Substitutions in a nanobody designed against cytidine deaminase

The target was cytidine deaminase from Bacteroidota: MAKKITQQVEAELFDISELSTVEKSLVDHAISAVENAYAPYSNFHVGAAVLLNNGEVVKGSNQENAAYPSGLCAERVAIFSAGANYPSEQVKMIAIAAKPKDARDFVMASSCGNCRQAMMEYESKQDEPIQLLFVRPNNEILKTTVGDLLPFGFDSKSLKGA

The starting nanobody, numbered sequentially along its chain, was: QVQLVETGGGLVQPGGSLRLSCTASGFTISDSNMYWVRQAPGKGLEWLSGIDSLFGLPSYARSVKGRFTISRDNAKNTLYLQMNSLQPDDTAVYFCVKVTGGGLFGNPESYWGQGTQVTVSS

All structures and binding effects described here were predicted by computation, and none was measured.

The first variant carried Asn33Asp in CDR1, where asparagine lay against target Ala109 and hydrogen-bonded to target Ser110. Computed binding went up, and the variant became the reference for subsequent substitutions. Aspartate kept both contacts and added a hydrogen bond to the Ser110 backbone, suggesting that this target loop suits a side chain with two acceptor oxygens.

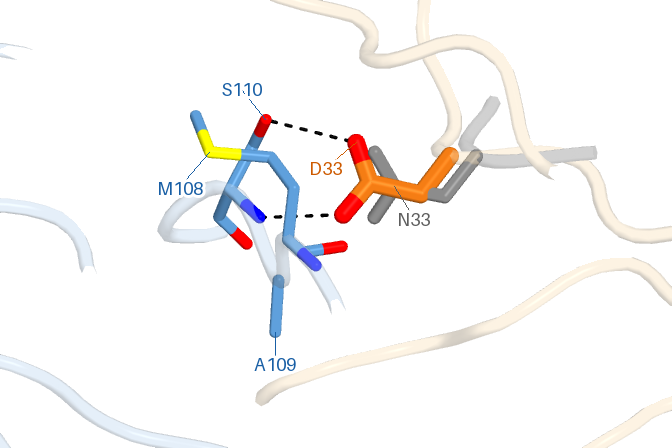
Asn33Asp, with the old side chain in gray, the new one in orange, and target Met108, Ala109 and Ser110 in blue. Throughout, dashed lines are the polar contacts of just the one model drawn; the text follows the consensus of the predictions, so the two can differ.

Ser59Leu/Gly103Ile replaced a CDR2 serine resting on target Pro137 and a CDR3 glycine whose backbone bonded to target Asn114. The variant scored far below the reference and could not be placed reliably. Branched isoleucine may have crowded CDR3, but the two effects were not separated.

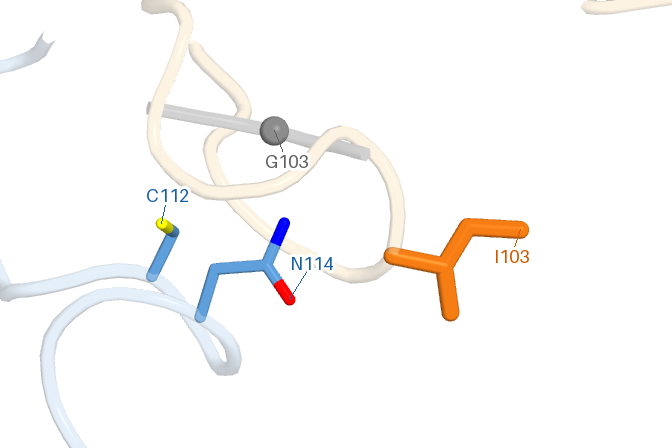
Gly103Ile, overlaid on the reference pose, with target Cys112 and Asn114.

In Asp33Leu/Ser53Phe, both original residues hydrogen-bonded to target Ser110, and Ser53 of CDR2 also bonded to target Arg116. This pair underperformed in silico. Leucine only grazed the target, phenylalanine leaned on Arg116, and nanobody Asp52 lost its salt bridge to target Arg136. Nonpolar contact probably could not repay the lost polar bonds.

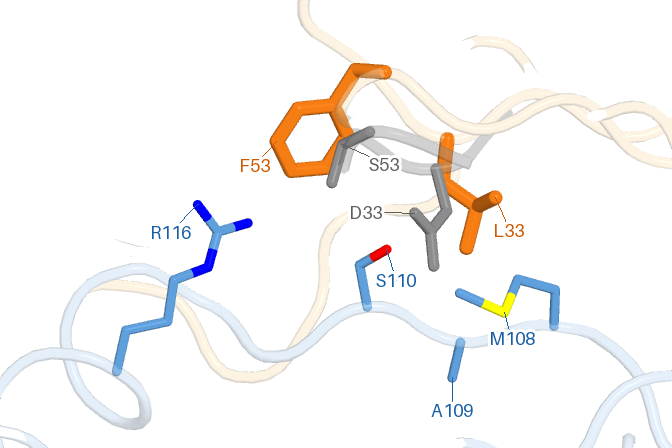
Asp33Leu/Ser53Phe with target Met108, Ala109, Ser110 and Arg116.

Gly102Met/Glu109Arg altered CDR3, where the glycine lay loosely near target Cys73, Arg76, Cys112 and Cys115, and the glutamate touched target Tyr68. Computed binding was essentially unchanged, and neither substitution was kept. Methionine merely brushed Cys112 and arginine still met Tyr68, so the longer side chains apparently added little.

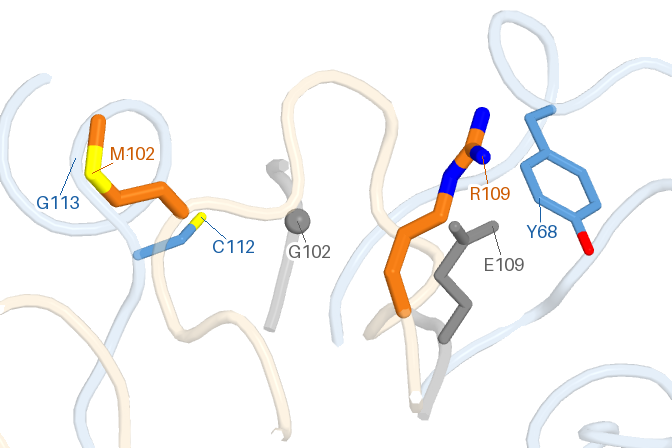
Gly102Met/Glu109Arg near target Tyr68, Cys112 and Gly113, with the reference overlaid on the variant's pose.

Asp52Phe/Gly103Tyr put aromatic rings in place of the CDR2 aspartate, which touched target Met108 and paired with target Arg136, and the glycine bonded to target Asn114. It scored below the reference, with no dependable pose. The lost charge or the added bulk at either site could have been responsible.

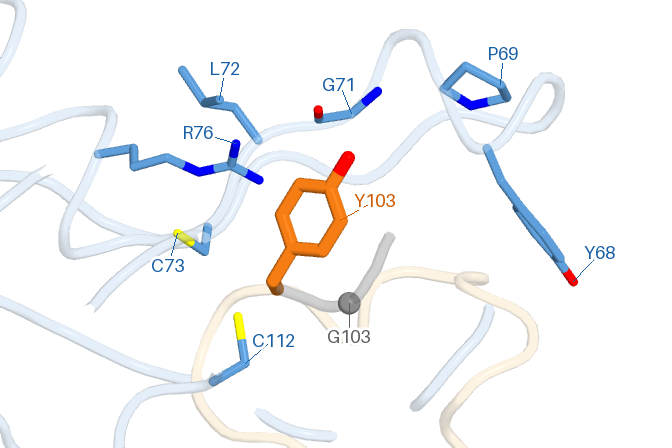
Gly103Tyr, overlaid on the reference pose, with target residues including Tyr68, Leu72, Cys73 and Arg76.

Leu57Trp/Gly106Val changed a CDR2 leucine lying on target Leu13 and Arg136, and a CDR3 glycine that shared a backbone hydrogen bond with target Cys73. Computed binding went down sharply, and the nanobody's position became uncertain. Such a close backbone approach may require glycine, although the tryptophan could also have contributed.

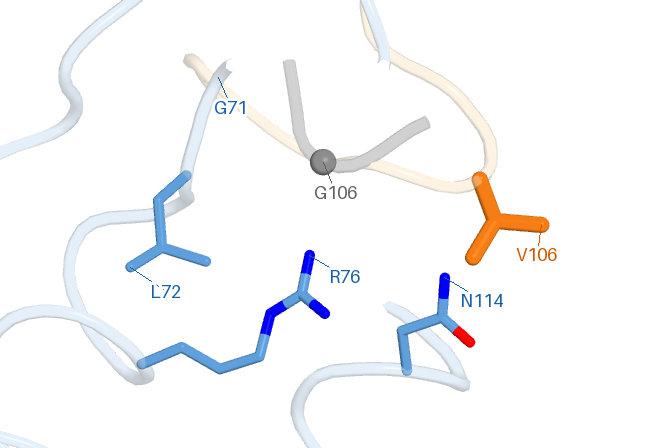
Gly106Val, overlaid on the reference pose, with target Gly71, Leu72, Arg76 and Asn114.

Asp52Trp alone replaced the aspartate that contacted target Met108 and Arg136. The variant underperformed the reference in silico and yielded no reliable complex. This position therefore mattered in itself, plausibly because a large neutral ring could neither fit the same space nor pair with arginine.

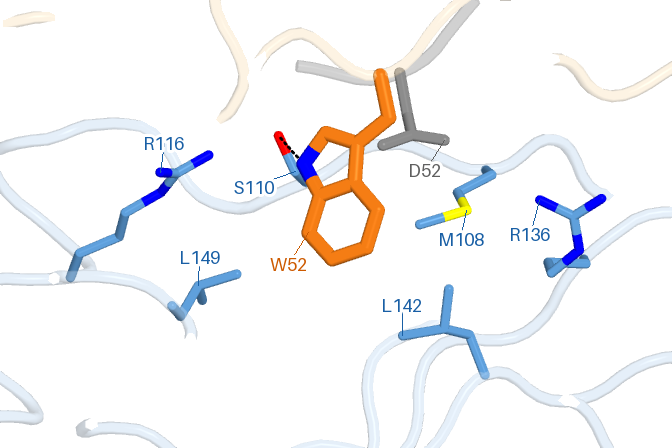
Asp52Trp with target residues including Met108, Ser110 and Arg136.

Phe105Tyr/Asn107Met involved two CDR3 residues touching target Tyr68. The phenylalanine also met target Pro69, while the asparagine touched target Glu64 and bonded to the backbone of target Asn65. The variant scored about level with the reference and was not adopted. Tyrosine kept the ring's contacts, and methionine gave up the hydrogen bond but reached target Tyr41. Nanobody Tyr35 and Val99 left target Phe44, so gains and losses may have cancelled.

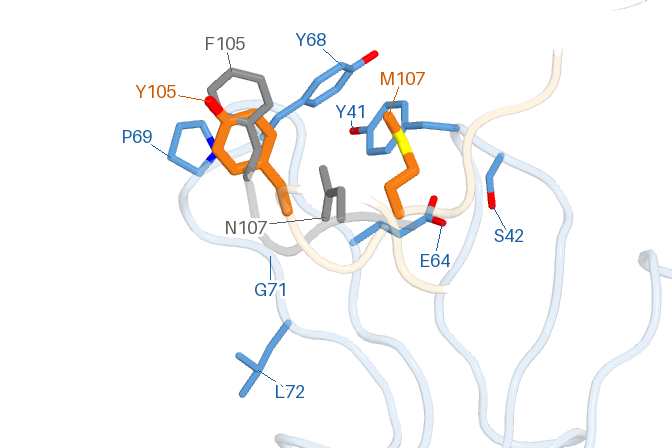
Phe105Tyr/Asn107Met with target residues including Tyr41, Glu64, Tyr68 and Pro69.

Asp33Val exchanged the aspartate bonded to target Ser110 and its backbone for a branched nonpolar residue. With this substitution alone, computed binding went down steeply. No trustworthy pose emerged, but valine's side chain cannot form hydrogen bonds, which was the likely cause.

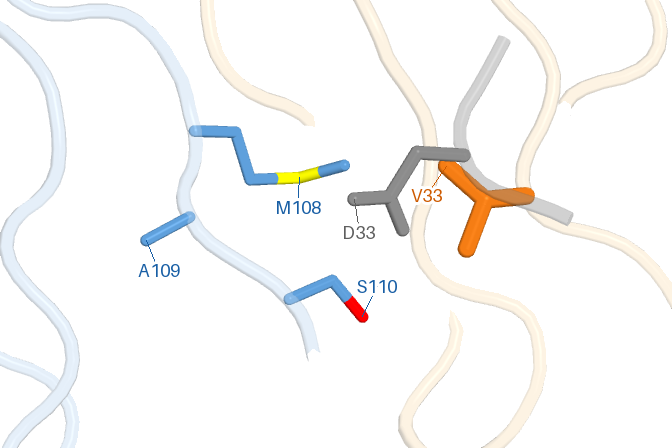
Asp33Val with target Met108, Ala109 and Ser110.

Val99Ile/Asn107Gly enlarged a CDR3 valine resting on target Phe44 and removed the side chain that contacted target Glu64, Asn65 and Tyr68. The variant greatly outperformed the reference in silico and replaced it. Isoleucine stayed on Phe44, while glycine only skimmed the surface. The nanobody shifted, bringing its framework Trp47 off target Pro137 and onto target Phe44 and Pro100, and its Phe55 onto target Thr144. A more flexible CDR3 or fuller packing at position 99 may have allowed this fit, but neither substitution was tested alone.

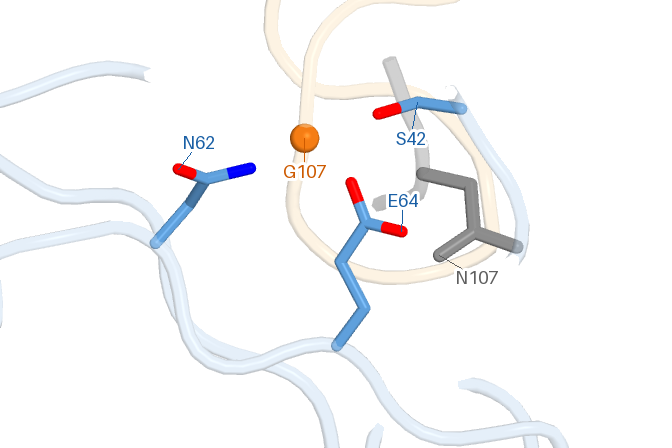
Asn107Gly near target Ser42, Asn62 and Glu64, with the earlier nanobody overlaid on the variant's pose.

On this reference, Asp33Val/Ile99Phe replaced the aspartate still bonded to target Ser110 and the isoleucine on target Phe44. It scored far below the reference, and its placement was unreliable. Given its earlier effect, Asp33Val could account for the drop, leaving the effect of phenylalanine unknown.

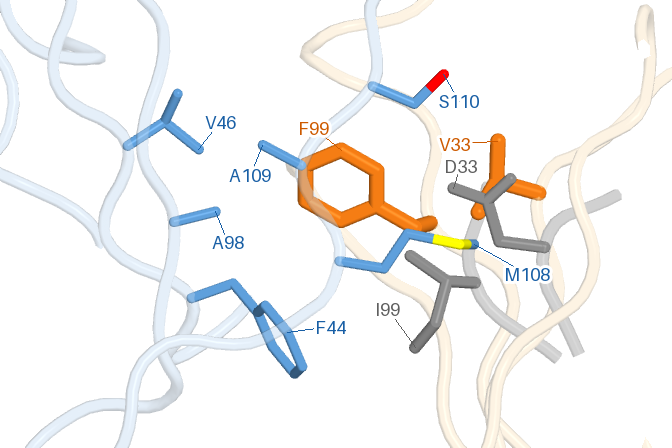
Asp33Val/Ile99Phe with target residues including Phe44, Val46, Ala109 and Ser110.

Asp33Met/Phe105His changed the same partner of target Ser110, along with the phenylalanine that now lay against target Tyr41, Glu64 and Ala66. Computed binding went down by a wide margin. Methionine touched target Met108 and Ala109 but made no bonds to Ser110. Histidine lost Ala66 and added a bond to the backbone of target Asn65, while nanobody Trp47 left target Phe44 and Pro100. Loss of the aspartate was again a likely cause, though histidine may have shared in it.

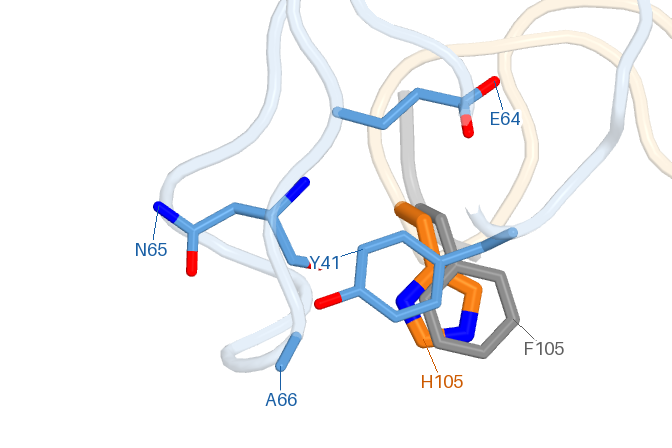
Phe105His with target Tyr41, Glu64, Asn65 and Ala66.

Ser59Trp/Pro108Ile replaced the CDR2 serine on target Pro137 and a CDR3 proline on target Phe44 and Val46. This variant scored above the reference and was carried forward. Tryptophan spanned target Val107 and Pro137, isoleucine added target Ser42 and Asn62 to the proline's contacts, and nanobody Tyr35 regained Phe44. Broader coverage of these largely nonpolar patches probably helped, although the share of each substitution was unresolved.

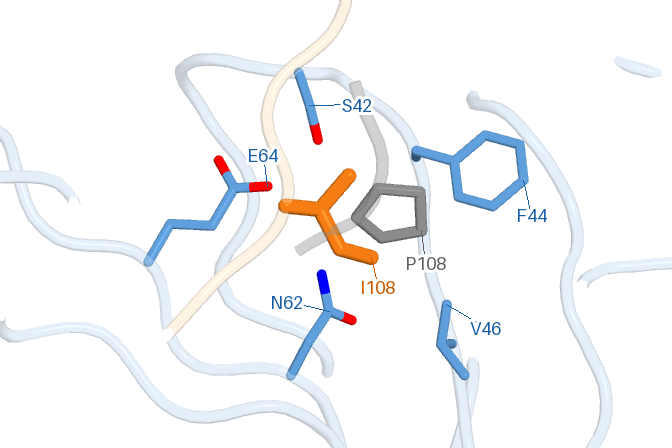
Pro108Ile with target Ser42, Phe44, Val46, Asn62 and Glu64.

Glu109Arg, now on its own, reversed the charge of the CDR3 residue beside target Tyr68. Computed binding held steady, and glutamate was retained. Arginine made the same contact, which suggested that charge mattered little there.

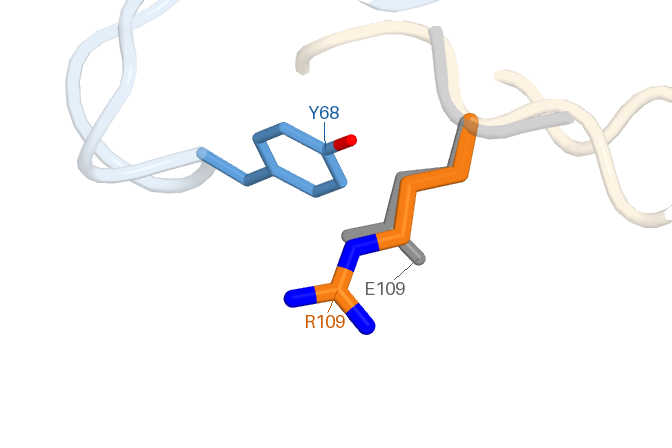
Glu109Arg with target Tyr68.

Leu54His/Leu57Trp altered two CDR2 leucines, the first seated against target Ser110, Phe134 and Leu149, the second only lightly touching target Arg136 and Leu142. The pair underperformed heavily in silico. Histidine lost Phe134 but bonded to target Arg116 and the backbone of target Asp148 and Leu149, while tryptophan covered target Ala11, Leu13 and Leu142. These added contacts did not explain the decline. A polar ring in a nonpolar site may have been costly, as may the bulk of Trp57, present in an earlier steep loss.

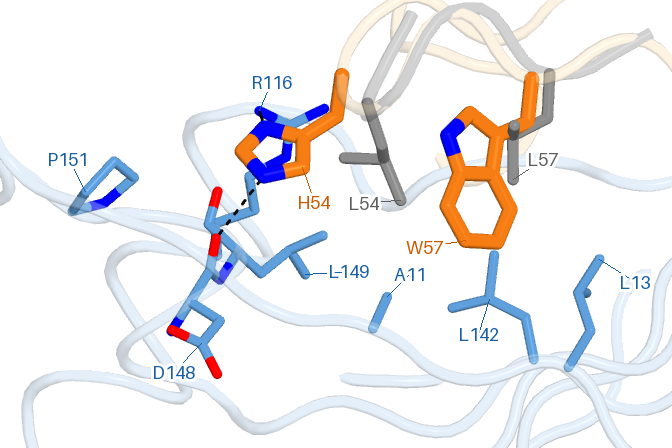
Leu54His/Leu57Trp with target residues including Ala11, Leu13, Arg116, Leu142 and Leu149.

Trp59His/Gly103Gln replaced the tryptophan covering target Val107 and Pro137 and the glycine, by now in marginal contact with target Asn114. Computed binding went down. Histidine touched target Arg136 and Pro137 but not Val107, glutamine hydrogen-bonded to Asn114, and nanobody Ile108 lost target Asn62. The new bond apparently did not offset the smaller ring or the loss of glycine's flexibility.

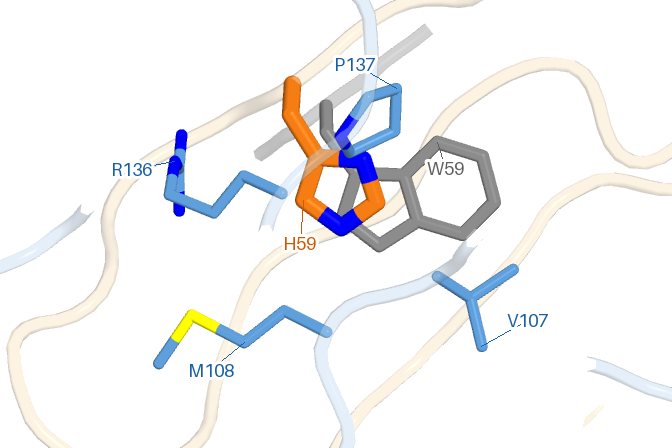
Trp59His with target Val107, Met108, Arg136 and Pro137.

The best design carried Asn33Asp/Ser59Trp/Val99Ile/Asn107Gly/Pro108Ile and scored far above the starting nanobody, with a confidently predicted interface. Its sequence was: QVQLVETGGGLVQPGGSLRLSCTASGFTISDSDMYWVRQAPGKGLEWLSGIDSLFGLPWYARSVKGRFTISRDNAKNTLYLQMNSLQPDDTAVYFCVKITGGGLFGGIESYWGQGTQVTVSS

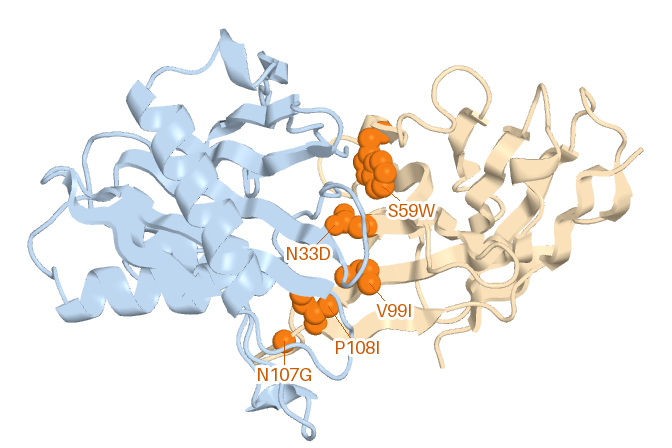
The final complex, with the target in pale blue, the nanobody in pale orange, and side chains that differ from the start as orange spheres.

Overall, the predictions favored a binder with aspartate at position 33 to hydrogen-bond to target Ser110. They also preferred aspartate to a large ring at 52, beside target Met108, although its salt bridge was absent from the final model. Around target Phe44, Val107 and Pro137, they favored aromatic and aliphatic side chains, supplied by nanobody Tyr35, Trp47, Trp59, Ile99 and Ile108. Nanobody Leu54 and Phe55 covered another nonpolar patch that included target Phe134, Leu142 and Leu149. Glycine appeared to suit positions 106 and 107, both of which ended with backbone bonds to target Gly71, whereas 109 tolerated either charge. The predictions most clearly disfavored nonpolar residues at 33 and aromatic bulk at 52. On the weaker evidence of paired substitutions, they also argued against replacing Gly103 or Gly106, and against histidine at 54 or tryptophan at 57.